Researcher: The target is the Bacillales protein Gin, an inhibitor of sigma-G, or possibly one domain of it: MTSIIDRMISINNYKNKVKWCVICDQGWVEILKEAKSNKLILCCSECESTWEHPNYVHNAEKASSTDELLVEPDDDEIKHWEKYIIER

The starting binder is a nanobody: QVQLVETGGGLVQAGGSLRLSCAASGNIFSNLSLGWYRQAPGKQRELVAAISRTGITLYADSVQGRFTISRDNAKNAVYLQMNSLTPEDTAVYFCNAELLVYRLGGYILDYWGQGTQVTVSS

The two are predicted to dock like this:
Amino acid sequence: MTSIIDRMISINNYKNKVKWCVICDQGWVEILKEAKSNKLILCCSECESTWEHPNYVHNAEKASSTDELLVEPDDDEIKHWEKYIIER
Amino acid sequence: QVQLVETGGGLVQAGGSLRLSCAASGNIFSNLSLGWYRQAPGKQRELVAAISRTGITLYADSVQGRFTISRDNAKNAVYLQMNSLTPEDTAVYFCNAELLVYRLGGYILDYWGQGTQVTVSS
Repeated sequence: MTSIIDRMISINNYKNKVKWCVICDQGWVEILKEAKSNKLILCCSECESTWEHPNYVHNAEKASSTDELLVEPDDDEIKHWEKYIIER
Repeated sequence: QVQLVETGGGLVQAGGSLRLSCAASGNIFSNLSLGWYRQAPGKQRELVAAISRTGITLYADSVQGRFTISRDNAKNAVYLQMNSLTPEDTAVYFCNAELLVYRLGGYILDYWGQGTQVTVSS
């Protein structure tokens, strides 16, 4: 049974990319949201290192981790961080 | 964890209408894509209608124009308005929710209700 997400729209590759990851050098740090708390978080697409704010994503010493479910935020939820997004 | 509970099923005469409701638990409802599936005895479960996080809808050809899916994020609910019912619509109707998770390269979690019977008599 094909999923609703797969049937309705291609899961777009739109990702709110902020910086190439300084930890793993393999992926993009993206703006995501913790599903339970609705808190915004920065997370590398490959190594899943996290940061609390876009200002810190260049700093490996401020990187952390999480085991929370991460989901795509709405455009309204990230409006105050739009200036950090690299259009690709 | 999301739990889904369907209500609104029952017996209705052909040409009639029913409105199904599905209540979802938890605080992640706005992140879900939602759908209604149905399964008649001896048949495979089939998608009837779906609605994305942003309100984009999809309908099976057999129900297009007769059924309307909607969501109310404030009430954590998804609905299926079923009009012009025929005996061929008789089935157990299931609420389904999907969550796209951005972990481990991306995956989909799905959740199912227990189903509600809809019976359309001629």

Where does it sit?

Modeller: Its framework and CDR2 meet the target's N-terminal stretch, from Met1 to Met8. CDR1 lies by the target's Lys33 to Lys36, while CDR3 reaches its Ile4, Ile5, Glu48 and the loop around Leu70. Numbering is sequential along each chain, with no antibody scheme. All structures and binding effects here are computed, and none is measured. Each variant is compared with the template, the best design so far.

Researcher: What does arginine in place of Asn31 do in CDR1?

Modeller: It ranks worse. The asparagine hydrogen-bonds to the target's Lys33 and rests against its Val71. Arginine gives no reliable pose, so its contacts are unknown, but a long, positive side chain may fit poorly beside that lysine.

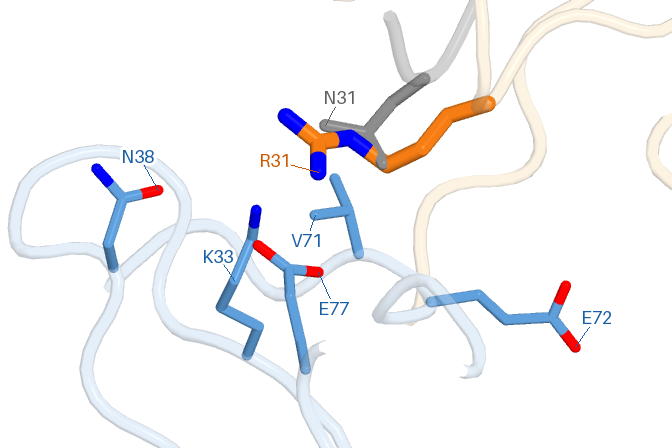
Arginine in place of Asn31 near the target's Lys33 and Val71, with the old side chain gray, the new one orange and target residues blue. Throughout, dashed lines are the polar contacts of just the one model drawn; only those that persist from model to model count as bonds in the text.

Researcher: And alanine in place of Arg103, in CDR3?

Modeller: That is predicted to bind worse. The arginine forms a salt bridge with the target's Glu48, hydrogen-bonds to its backbone at Thr66 and Glu68, and lies against its Asp67 and Leu70. The variant's pose is uncertain, but a methyl group cannot supply those polar links.

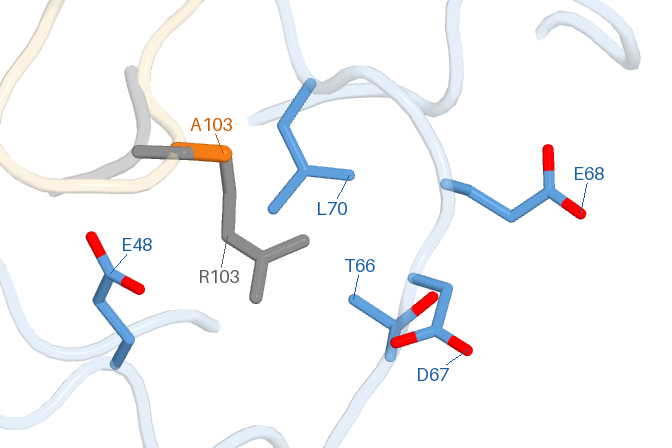
Alanine in place of Arg103, with the target's Glu48, Thr66 and Glu68.

Researcher: What about isoleucine in place of Asn31, with asparagine in place of Tyr102 in CDR3?

Modeller: The pair ranks far worse, with no dependable pose. Isoleucine cannot keep the side-chain hydrogen bond to the target's Lys33. The tyrosine touches the target's Leu32, Leu70, Val71 and Glu72, a largely greasy patch that asparagine may suit poorly. Either edit could be responsible.

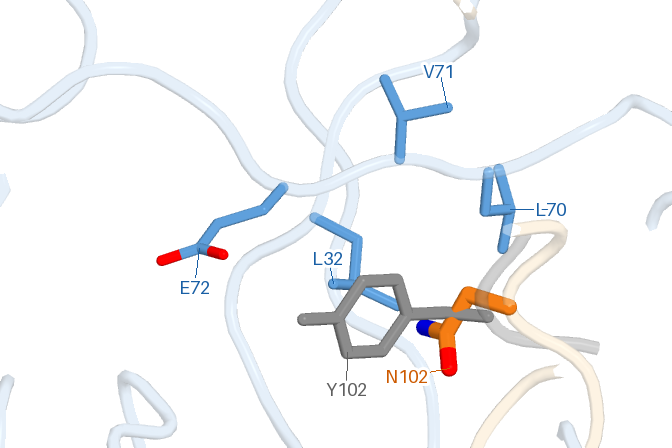
Asparagine in place of Tyr102, laid onto the template's pose beside the target's Leu32, Leu70, Val71 and Glu72.

Researcher: Take tyrosine in place of Ser33 in CDR1, with arginine in place of Leu104 in CDR3.

Modeller: This variant is more likely to bind, by the model, and becomes the template. Serine only grazes the target's Ile4 and Ile5, whereas the tyrosine ring packs against its Ile5 and Ile9. Binder position 104 keeps its backbone hydrogen bond to the target's Glu48. Covering the isoleucines plausibly helps, though the two edits cannot be separated.

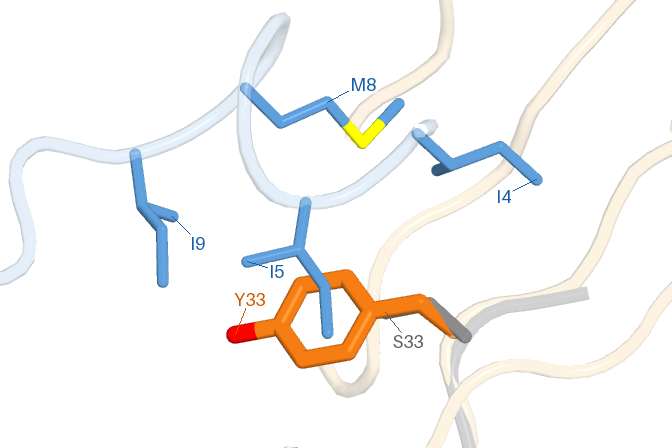
Tyrosine in place of Ser33, with the target's Ile4, Ile5, Met8 and Ile9.

Researcher: How does glutamate in place of Arg103 fare?

Modeller: It ranks worse. The salt bridge and backbone hydrogen bonds disappear, and glutamate merely brushes the target's Glu48 and Leu69. Together with the alanine result, this suggests that the acidic patch favors a positive hydrogen-bond donor.

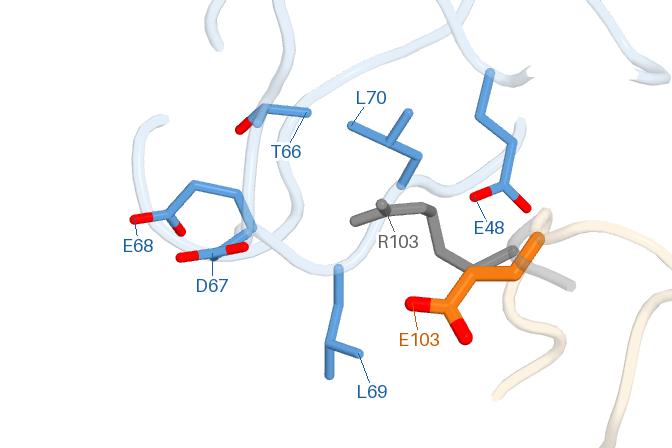
Glutamate in place of Arg103, with the target's Glu48, Asp67 and Leu69.

Researcher: Suppose we have histidine in place of Tyr33, and serine in place of Leu100 in CDR3.

Modeller: Predicted binding is worse. Histidine still meets the target's Ile5 and Ile9, and serine, like leucine, only skims the nearby hydrophobic residues. Both edits add polarity to a greasy area, which may be the cost, but contacts also shift elsewhere, leaving the cause unclear.

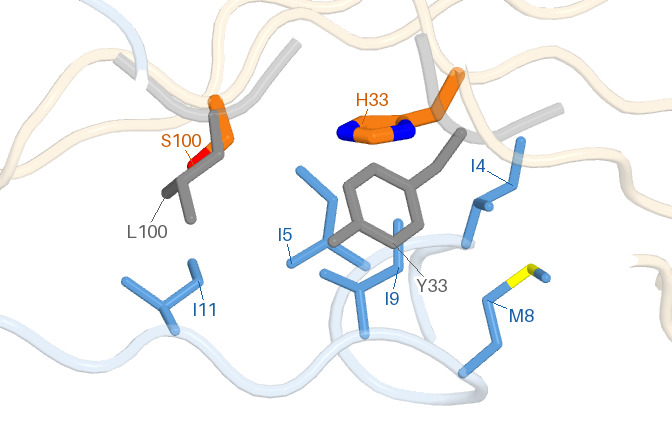
Histidine in place of Tyr33 and serine in place of Leu100, near the target's Ile5, Ile9 and Ile11.

Researcher: And valine in place of Leu58 in CDR2, with valine in place of Ile108 in CDR3?

Modeller: By the model, that is less likely to bind. Binder position 58 still touches the target's Met8, and 108 its Ile5, so the contacts do not explain it. Shorter side chains may simply fill the space less well.

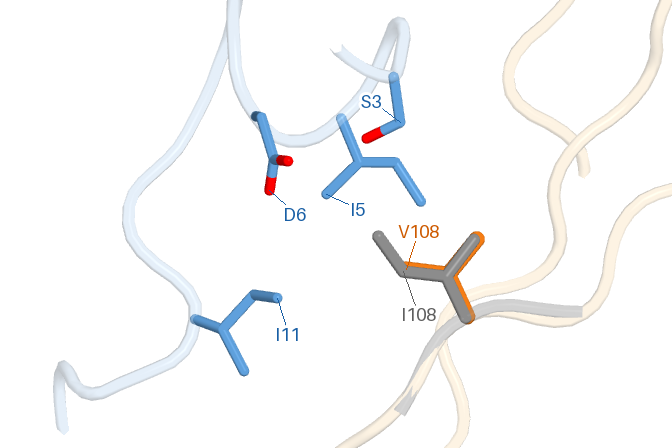
Valine in place of Ile108, near the target's Ile5 and Ile11.

Researcher: What happens with lysine in place of Arg53, in CDR2?

Modeller: It ranks about the same, and the template stays. Lysine keeps the hydrogen bond to the backbone of the target's Glu72 but loses the salt bridges to its Glu72 and Asp74. Those particular pairings seem dispensable, at least while a long, positive side chain remains.

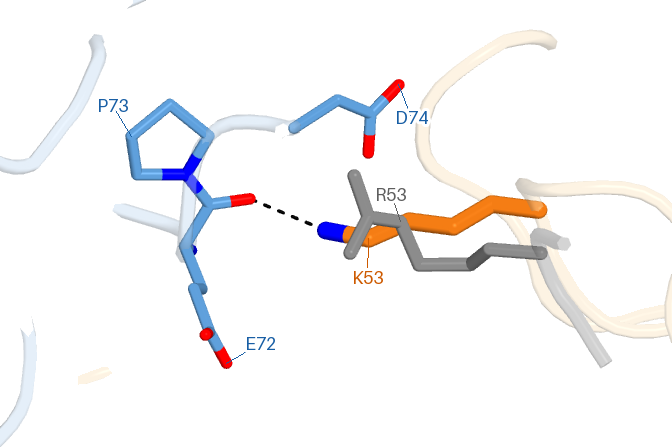
Lysine in place of Arg53, with the target's Glu72 and Asp74.

Researcher: Consider serine in place of Leu100 with valine in place of Leu109, both in CDR3.

Modeller: The variant ranks worse and cannot be placed with confidence. In the template, Leu100 lightly touches the target's Ile5, Ile11 and neighboring hydrophobic residues, and Leu109 its Leu69. Such faint contacts explain little, though the leucines might support the loop's shape.

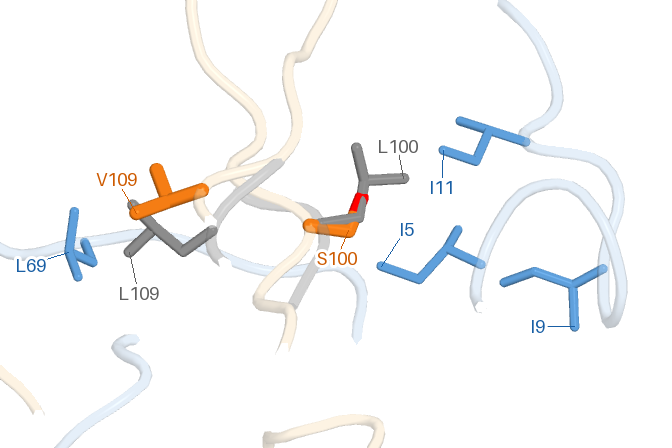
Serine in place of Leu100 and valine in place of Leu109, with the target's Ile5, Ile11 and Leu69.

Researcher: What of alanine in place of Tyr33 and serine in place of Gly35, in CDR1?

Modeller: Together they are predicted to bind worse. Alanine gives up the ring's packing on the target's Ile5 and Ile9, while serine, like glycine, hardly reaches its Ile4. The binder's Arg53 also loses its hydrogen bond to the target backbone. The missing ring is a plausible cause, though it is not isolated.

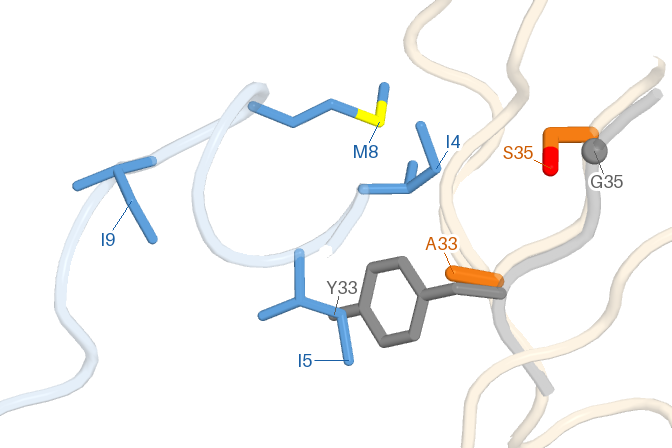
Alanine in place of Tyr33 and serine in place of Gly35, near the target's Ile4, Ile5 and Ile9.

Researcher: And asparagine in place of Arg53?

Modeller: That one ranks worse. Short and neutral, asparagine scarcely reaches the target's Glu72, losing both the salt bridges and the backbone hydrogen bond. Since lysine is tolerated, reach or positive charge probably matters here.

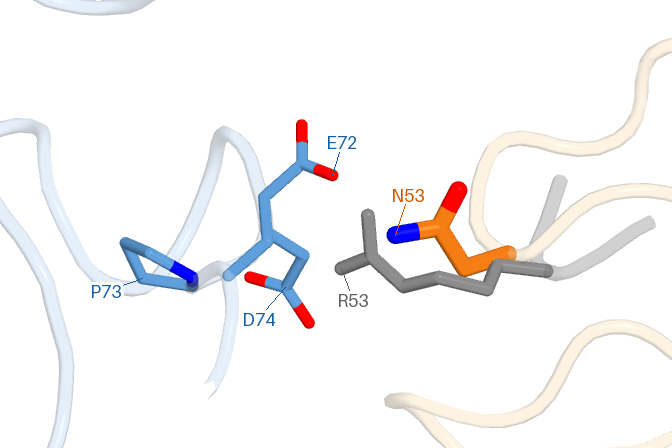
Asparagine in place of Arg53, with the target's Glu72 and Asp74.

Researcher: How about valine in place of Tyr102?

Modeller: It is predicted to bind better and is the new template. Valine retains the packing on the target's Leu32, Val71 and Glu72 and the backbone-to-backbone hydrogen bond with its Leu70, giving up the hydrogen bond to Glu72. Elsewhere, the binder's Asn31 gains a hydrogen bond to the target's Asn38, while its Asn27 loses one to the target's Lys36 backbone. The gain has no obvious explanation, but a compact, beta-branched residue may suit the backbone pairing.

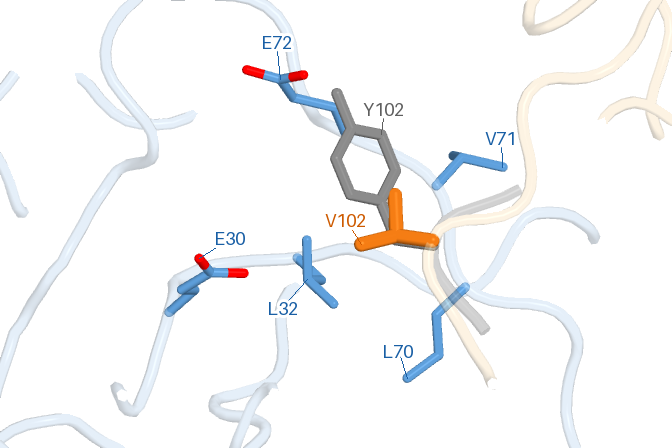
Valine in place of Tyr102, with the target's Leu32, Leu70, Val71 and Glu72.

Researcher: What about tyrosine in place of Asn31, with asparagine in place of Arg53?

Modeller: This is far less likely to bind, by the model, and no trustworthy pose emerges. The template's Asn31 hydrogen-bonds to the target's Lys33, Asn38 and Ala35 backbone, a network that a bulky ring might disrupt. Its Arg53 pairs with the target's Asp74, though close to the like charge of Lys33. Both edits could contribute.

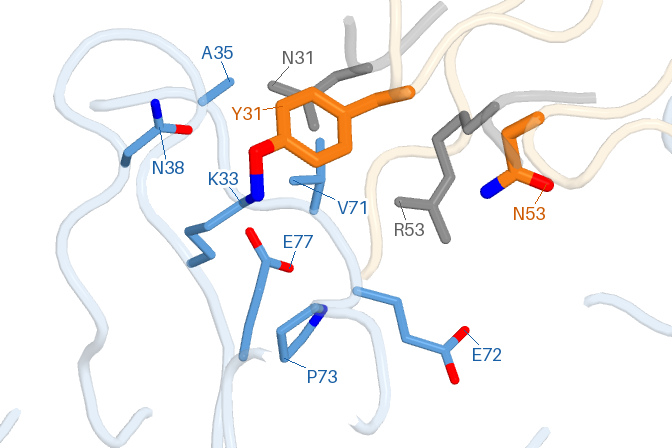
Tyrosine in place of Asn31 and asparagine in place of Arg53, near the target's Lys33, Ala35 and Asn38.

Researcher: And tyrosine in place of Asn31, with glutamine in place of Leu58?

Modeller: It too ranks far worse, without a clear pose. Glutamine puts a polar group where leucine rests on the target's Met8, which may hurt. Still, every variant replacing the binder's Asn31 has ranked worse, suggesting that its small amide matters.

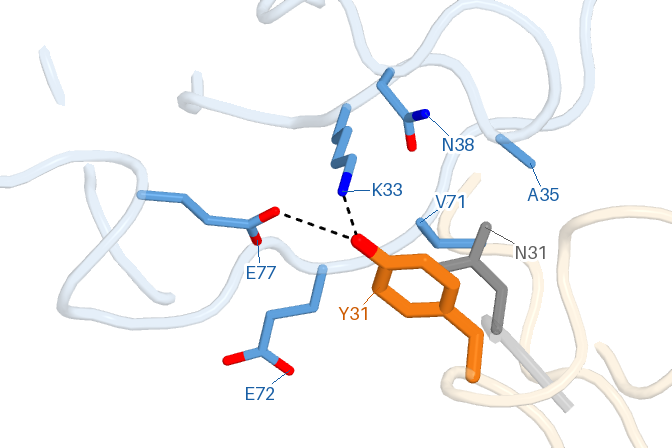
Tyrosine in place of Asn31, with the target's Lys33, Ala35 and Asn38.

Researcher: What does arginine in place of Gly106 do in CDR3?

Modeller: Predicted binding is far better, and the edit is carried forward. Glycine makes no lasting contact. Arginine lies along the target's Ile11, Asn13 and Tyr14, hydrogen-bonds to its backbone at Asn12 and Asn13, and forms salt bridges with its Glu30 and Glu72. Its long stem and charged tip appear to suit this mixed surface, outweighing some packing lost by the binder's Ile56, Val102 and Arg103.

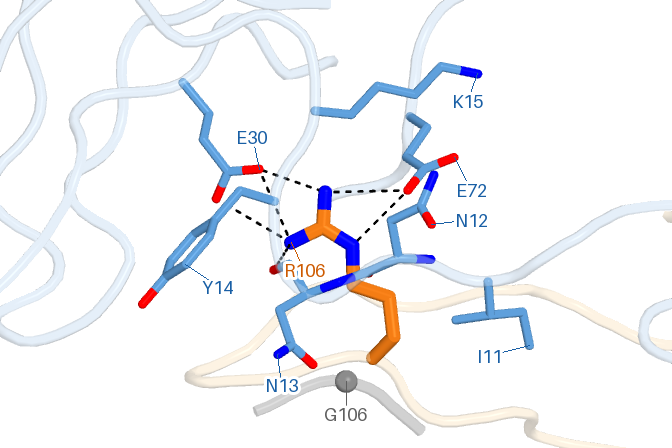
Arginine in place of Gly106, with the target's Ile11 to Tyr14, Glu30 and Glu72.

Researcher: And proline in place of Ile108?

Modeller: The variant ranks far worse. Isoleucine packs against the target's Ile5 and Ile11, while proline only glances off its Ser3 and Ile5. The binder's Tyr33 and Leu47 also lose their packing on the target's Ile4, although other contacts form. Proline probably removes hydrophobic cover and may also distort the loop.

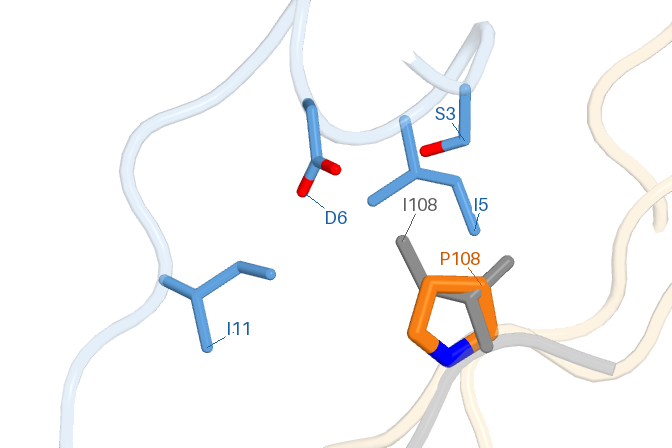
Proline in place of Ile108, with the target's Ser3, Ile5 and Ile11.

Researcher: Which design is best overall?

Modeller: The one carrying Tyr33, Val102, Arg104 and Arg106, which ranks far better than the start and has a confidently predicted interface: QVQLVETGGGLVQAGGSLRLSCAASGNIFSNLYLGWYRQAPGKQRELVAAISRTGITLYADSVQGRFTISRDNAKNAVYLQMNSLTPEDTAVYFCNAELLVVRRGRYILDYWGQGTQVTVSS

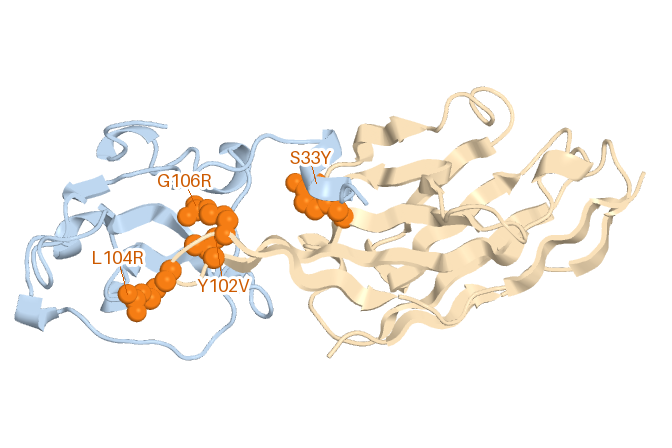
The final complex, with the target pale blue, the binder pale orange and side chains that differ from the start as orange spheres.

Researcher: So what does this target want from a binder?

Modeller: The predictions favor hydrophobic cover for the target's Ile4, Ile5, Met8 and Ile11, supplied by the binder's Tyr33, Leu58, Leu100 and Ile108, though mostly on the evidence of paired edits. The binder's Glu98 and framework also hold the target's N-terminal stretch, but go untested. A compact hydrophobic residue at binder position 102 suits the target's Leu32 and Val71.

Around the acidic residues, they favor long, positive side chains on the binder: above all Arg106, reaching the target's Glu30 and Glu72, plus arginine or lysine at 53. Arg103 is favored in the earlier templates, although it is not among the final design's main contacts, where the binder's Arg104 pairs with the target's Glu46. The binder's Asn31 is best kept for its hydrogen bonds.

The predictions argue against bulk at binder position 31, alanine or glutamate at 103, asparagine at 53, proline at 108, and smaller or more polar residues over the target's hydrophobic patch.